The target was a bacterial nuclease of the RNase H fold, HicB family, or possibly one domain of it.

Target sequence: MTRRLTAIIQREGDGFVALCPELDIASQGDSVESAGENLREALELFFECAPADEIQERMGNDVFITQPEVTAEANLETAQCDIVS

Starting minibinder sequence: SRMLERLLKERMRGVRRIVEEEGDFEKAYNEIWEALREVRNKMPSRIAQKLDIRVYPTFKKLKRAAENEDQKAFFDGIDELIEEFRKLLEEN

Predicted starting complex, target first:
């Protein structure tokens, strides 16, 4: 059975962290690709090893991803700090 | 942290008793997952997210030991689980 899960990949220092919010599992890698591959491997191990009731518990909550548009006053404090400093 | 490590160790003593007194490896294996769920729920989210990838190699060993009804391998896996959990807590 093939399942679709979410990966959110973020830079962290010199590397990357991949998070699956549906299962709350994270991995790391030196690149976006390796972080994603490591996450996929961890997710597959979870489904291989976990009992059915653990899978139901972890998969019971929906995850929704949205990208709100916001108005931001970027650099206002930085600009004042640069001028005064 | 030390309280979570203590909680896991106490739950693992119960898991060992299931094997020693009932011989029920499937029940014991499921109880390990329930114990992990309890400690995960008491962890900060950032640390809990790392728990699964840290312990999954050990769970492969535990599952195999349970399927084979191999008590020594199963108990060795429990010791490994506790040690990996302790290392995770020390790192974070």
């Amino acid at each position: 059975m093939t399942r679709r899960l979410t990966a959110i990949i973020q830079r962290e220092g010199d590397g990357f962290v991949a998070l699956c919010p549906e299962l709350d599992i994270a991995s790391q890698g030196d690149s976006v690709e390796s972080a994603g591959e490591n996450l996929r491997e961890a997710l597959e191990l979870f489904f291989e090893c976990a009992p059915a009731d653990e899978i139901q518990e972890r998969m019971g909550n929906d995850v929704f991803i949205t990208q709100p548009e916001v108005t931001a006053e970027a650099n206002l404090e930085t600009a004042q700090c640069d001028i005064v400093s | 942290s030390r309280m979570l490590e203590r909680l896991l160790k106490e739950r693992m003593r119960g898991v060992r008793r299931i094997v020693e007194e009932e011989g029920d490896f499937e029940k014991a294996y499921n109880e390990i997952w329930e114990a992990l769920r309890e400690v995960r729920n008491k962890m900060p989210s950032r640390i809990a997210q790392k728990l699964d990838i840290r312990v999954y190699p050990t769970f492969k060993k535990l599952k195999r030991a349970a399927e084979n009804e191999d008590q020594k391998a199963f108990f060795d896996g429990i010791d490994e689980l506790i040690e990996e959990f302790r290392k995770l807590l020390e790192e974070n």

All structures and mutation effects described here were computed, and none was measured experimentally.

The first design carried Asp52Thr in binder helix 3, where the aspartate lay against target Ile25 and formed a salt bridge with target Arg58. Applied to the starting binder, the mutation was predicted to be neutral for binding. Threonine kept the Ile25 contact and gave up the salt bridge, which suggested that the charge pair brought little net benefit. The starting sequence remained the parent.

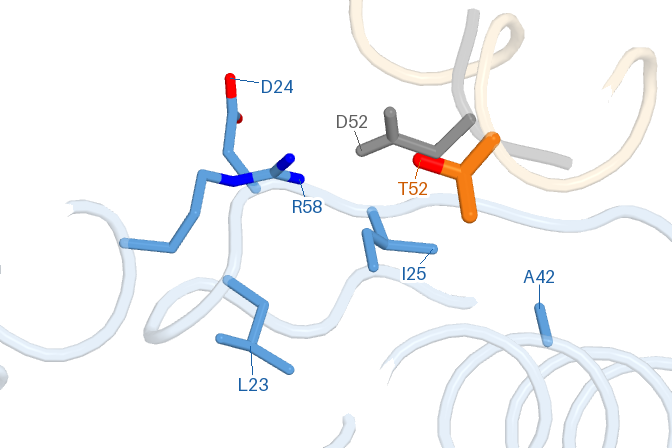
Binder Asp52Thr near target Ile25 and Arg58, with the old side chain in gray, the new one in orange and target residues in blue. Throughout, dashed lines are the polar contacts of just the one model drawn; some don't hold up in repeat predictions, and the text doesn't count them.

Lys60Phe replaced a helix 3 lysine that rested on target Leu45. When introduced into the parent, it had no appreciable effect on modelled binding and was set aside. The phenylalanine lay against target Glu48 and Cys49 instead, apparently exchanging one patch of contact for another of similar worth.

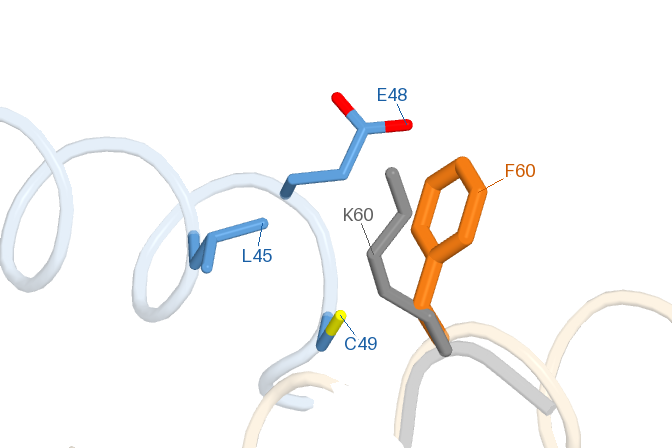
Binder Lys60Phe with target Leu45, Glu48 and Cys49.

Ile53Ala shortened a helix 3 side chain that touched target Ser27 and Ala42. Against the parent, this variant won by a wide margin on predicted affinity and became the new parent. Alanine kept only the Ser27 contact, but binder Lys50 gained a salt bridge to target Glu12 and contact with target Gln28, while binder Pro57 met target Leu45. Binder Asn30 eased off target Pro51. The branched isoleucine had probably been too bulky to let the helix settle against the target's strand.

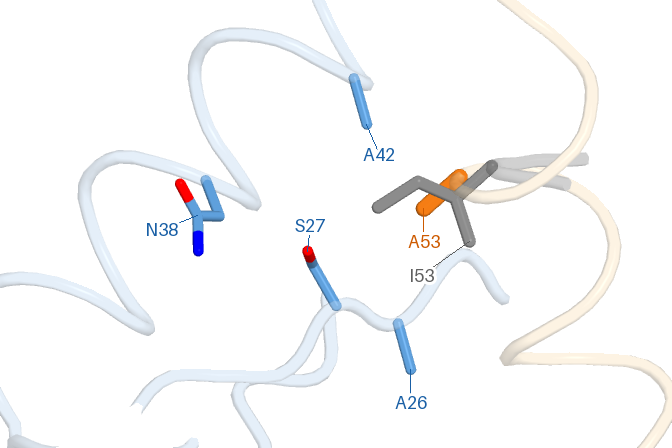
Binder Ile53Ala beside target Ala26, Ser27 and Ala42.

Tyr56Leu came next, one helical turn along, where the tyrosine contacted target Ile25, Leu45 and Phe46. With leucine there, computed affinity increased greatly relative to the parent, and the mutation was carried forward alongside Ile53Ala. Leucine retained Leu45 and Phe46 and reached target Ala42 in place of Ile25, while binder Arg40 came against target Arg58. This hydrophobic patch seemed to suit a compact aliphatic side chain better than a long aromatic one with a polar tip.

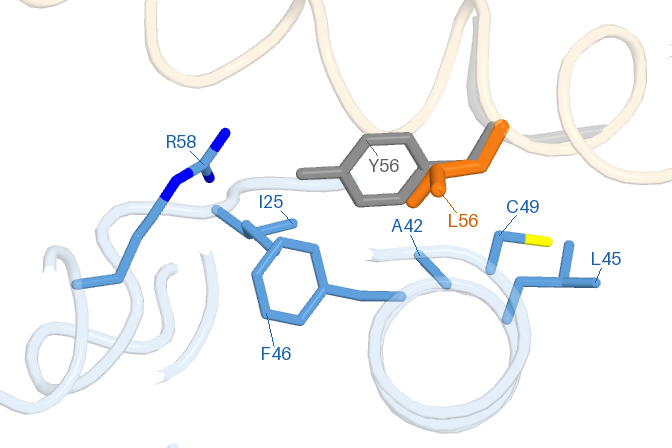
Binder Tyr56Leu among target Ile25, Ala42, Leu45 and Phe46.

Phe59Asn put a small polar residue in place of a helix 3 ring that leaned on target Cys49. The predicted outcome for target engagement was essentially no change, so the parent stood. Asparagine only grazed Cys49, binder Lys60 picked up contact with that cysteine, and binder Arg40 stopped packing against target Arg58. Either the ring had contributed little or the lysine made up for it.

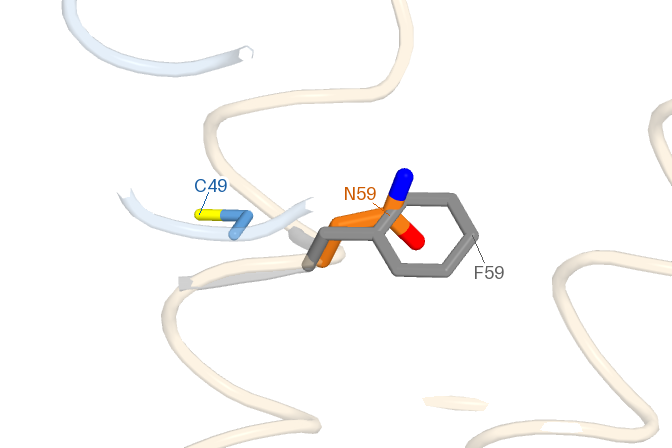
Binder Phe59Asn next to target Cys49.

Arg40Met altered binder helix 2. The arginine formed a salt bridge with target Asp24, hydrogen-bonded to its backbone, and lay against the similarly charged target Arg58. In this binder, the mutation was predicted to be detrimental to binding, and it was dropped. Methionine made neither bond to Asp24 and scarcely reached Arg58, and binder Arg37 lost its salt bridge to target Asp53. Losing these polar interactions probably outweighed any relief from charge repulsion.

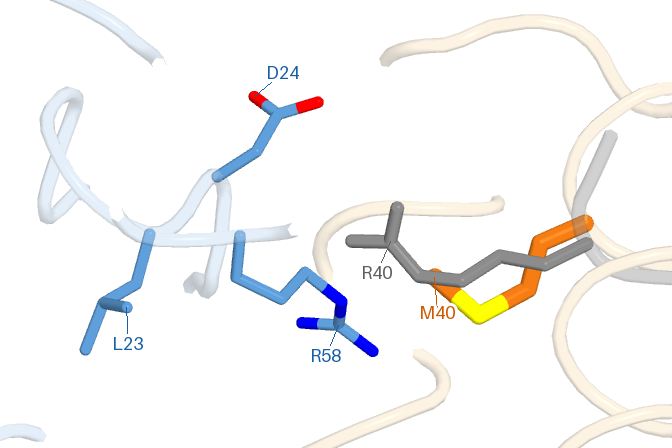
Binder Arg40Met with target Leu23, Asp24 and Arg58.

Ala53Leu changed the binder alanine that sat against target Ser27. Introducing it impaired modelled binding, and alanine was retained. Leucine touched the same serine without adding a partner. Binder Lys50 lost its contact with target Gln28, although binder Arg37 gained one with target Glu57. Since both leucine and isoleucine fared worse than alanine, limited room was the likeliest explanation.

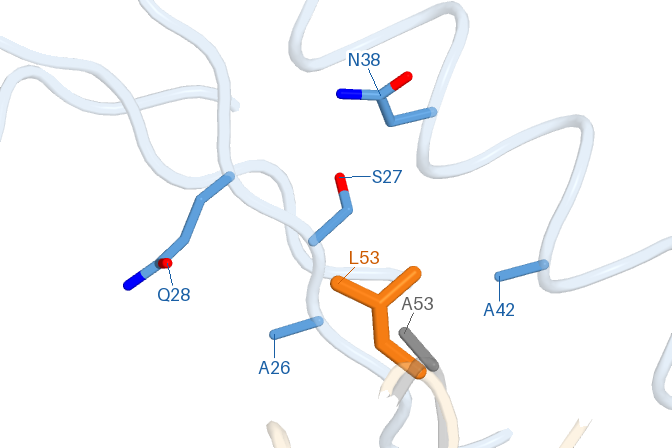
Binder Ala53Leu near target Ser27, Gln28 and Ala42.

Asp52Thr was then tried on the parent carrying Ala53 and Leu56, where the aspartate still touched target Ile25 and paired with target Arg58. Against this parent, the variant won on predicted affinity and was carried forward. Threonine packed against target Ile25, Phe46 and Arg58 and hydrogen-bonded to that arginine. Binder Arg40 lost its packing with Arg58 and its hydrogen bond to the target Asp24 backbone, and binder Phe59 drew away from target Cys49. The same mutation had been neutral at the start, so the smaller residues at binder positions 53 and 56 may have let threonine fit more closely.

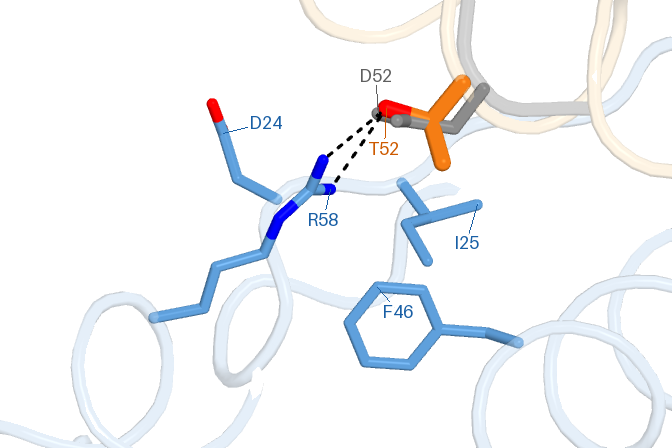
Binder Asp52Thr with target Asp24, Ile25, Phe46 and Arg58.

Arg46Met removed a helix 3 charge that paired with target Glu12. The variant's computed affinity roughly matched the parent's, and it was not kept. Methionine made only glancing contact with Glu12, and binder Thr52 lost contact with target Phe46. Binder Lys50 also paired with Glu12, which may have made the arginine dispensable.

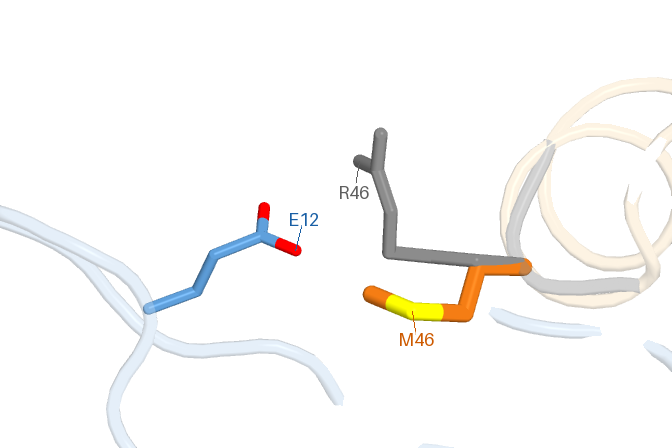
Binder Arg46Met beside target Glu12.

Leu36Pro changed a helix 2 residue that only brushed target Arg58. The predicted result was a loss of target engagement, and leucine stayed. Proline had no consistent target contact, and the salt bridges from binder Arg37 to target Asp53 and from binder Arg40 to target Asp24 disappeared, as did binder Thr52's contact with target Phe46. Binder Asn30, Arg40 and Lys60 gained contacts with target Pro51, Glu54 and Cys49, respectively. Proline lacks the backbone amide hydrogen that a helix needs, so it probably distorted helix 2 and displaced its neighbours.

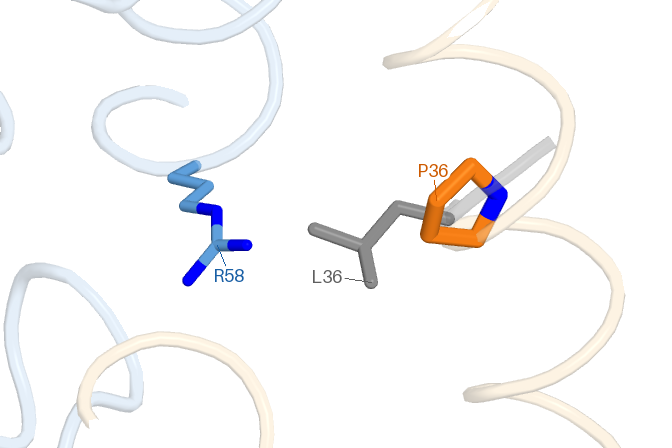
Binder Leu36Pro with target Arg58.

Lys63Tyr replaced a helix 3 lysine that hydrogen-bonded to the backbone of target Glu48. Applied to the parent, it was predicted to be neutral and was not adopted. Tyrosine lost the bond and merely skimmed target Glu48 and Cys49. Binder Lys60 gained contact with that cysteine, while binder Thr52 left target Phe46. The hydrogen bond appeared to be worth little, perhaps because water competed for it.

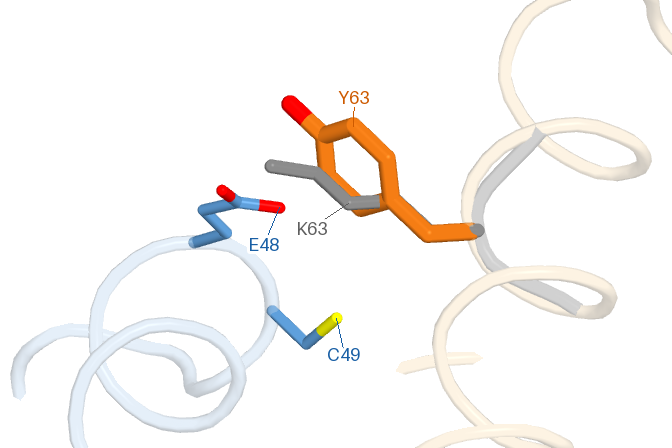
Binder Lys63Tyr near target Glu48 and Cys49.

Asn30Glu added a negative charge to helix 2, where the asparagine had marginal contact with target Pro51. Its introduction left modelled binding about the same, and the parent was retained. Glutamate touched Pro51 just as lightly, consistent with a position at the edge of the interface.

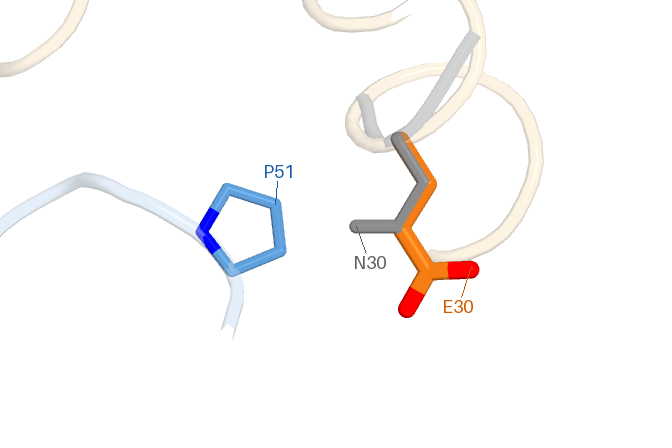
Binder Asn30Glu beside target Pro51.

Arg37Asn shortened a helix 2 side chain that formed salt bridges with target Asp53 and Glu54 and lay along target Glu57. The variant tied with the parent on predicted affinity and went no further. Asparagine hydrogen-bonded to Glu54. Binder Lys60 gained packing with target Glu48 and Cys49, binder Lys63 also met that cysteine, and binder Thr52 lost target Phe46. The new contacts may have offset the missing salt bridges.

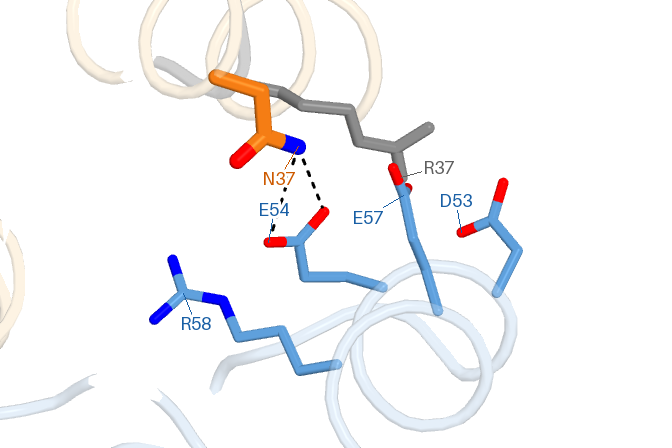
Binder Arg37Asn with target Asp53, Glu54 and Glu57.

Phe59Met exchanged a binder ring that, in this parent, hardly reached target Cys49. With methionine, computed affinity stayed about level, so phenylalanine remained. The new side chain made equally faint contact. Binder Arg40 gained a salt bridge to target Glu54 and binder Lys60 met target Cys49, while binder Gln49 lost its packing against target Asp24. Together with the asparagine result, this suggested that position 59 contributed little to the interface.

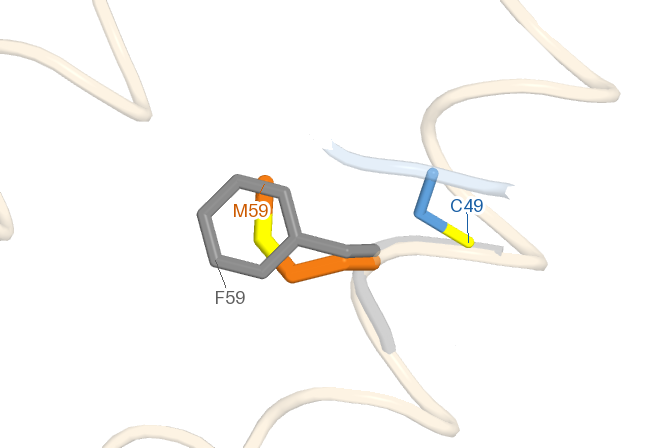
Binder Phe59Met next to target Cys49.

Lys60His changed a binder lysine that now both rested on target Leu45 and formed a salt bridge with target Glu48. The expected outcome for engagement was no real change, and the parent stood. Histidine kept Leu45, added target Cys49 and hydrogen-bonded to Glu48. As with phenylalanine earlier, a different side chain seemed to find comparable contacts along this target helix.

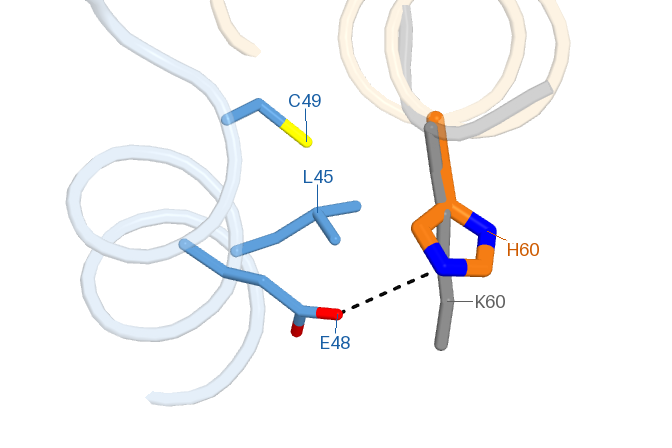
Binder Lys60His among target Leu45, Glu48 and Cys49.

Leu56Ala trimmed the binder side chain that contacted target Ala42, Leu45 and Phe46. In this parent, it was predicted to be detrimental to binding, and leucine was kept. Alanine reached only Leu45. New contacts from binder Arg40, Ala53 and Phe59 to target Glu54, Ser27 and Cys49, respectively, did not compensate. Alanine probably underfilled a hydrophobic site for which tyrosine had been too large or too polar.

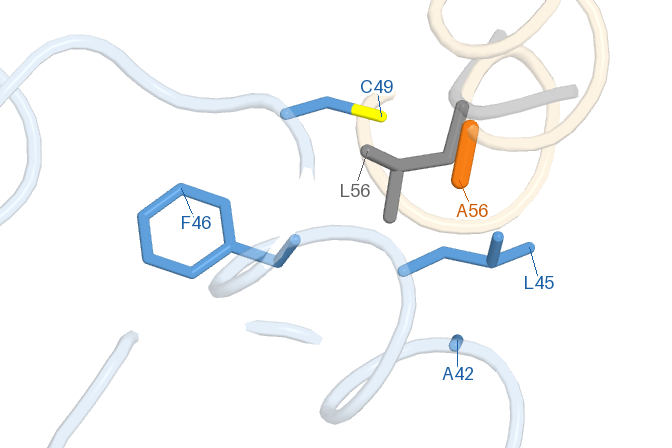
Binder Leu56Ala with target Ala42, Leu45 and Phe46.

The best design overall combined Asp52Thr, Ile53Ala and Tyr56Leu. It was predicted to bind far better than the starting binder, and its interface was modelled with confidence.

Final sequence: SRMLERLLKERMRGVRRIVEEEGDFEKAYNEIWEALREVRNKMPSRIAQKLTARVLPTFKKLKRAAENEDQKAFFDGIDELIEEFRKLLEEN

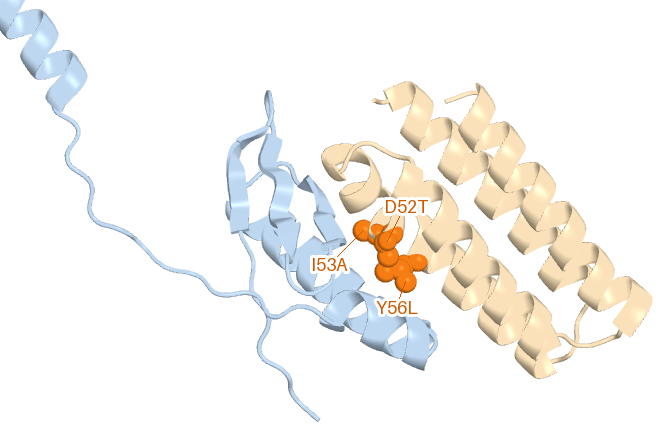
The final complex, with the target in pale blue, the binder in pale orange and the side chains that differ from the start as orange spheres.

Above all, the predictions favored side chains of suitable size along binder helix 3. Position 53 did best with a small alanine facing target Ser27, and position 56 with a medium hydrophobic leucine against target Ala42, Leu45 and Phe46. With those in place, threonine was preferred to aspartate at position 52, beside target Ile25 and Arg58. On helix 2, they favored keeping Arg40, probably for its salt bridge to target Asp24.

The modelled interface also included binder Trp33 against target Phe46, Cys49, Ala50, Pro51 and Glu54, and binder Tyr29 bonded to the backbone of target Cys49. Binder Gln49 contacted target Leu19 and Asp24 and shared a backbone hydrogen bond with target Ala26. These binder positions were never varied, so their preferences remained unknown. Binder positions 30, 37, 46, 59, 60 and 63 tolerated the individual substitutions tried, without gain. The predictions argued against bulk at binder position 53, tyrosine or alanine at 56, methionine in place of the charge at 40, and proline within the helix at 36.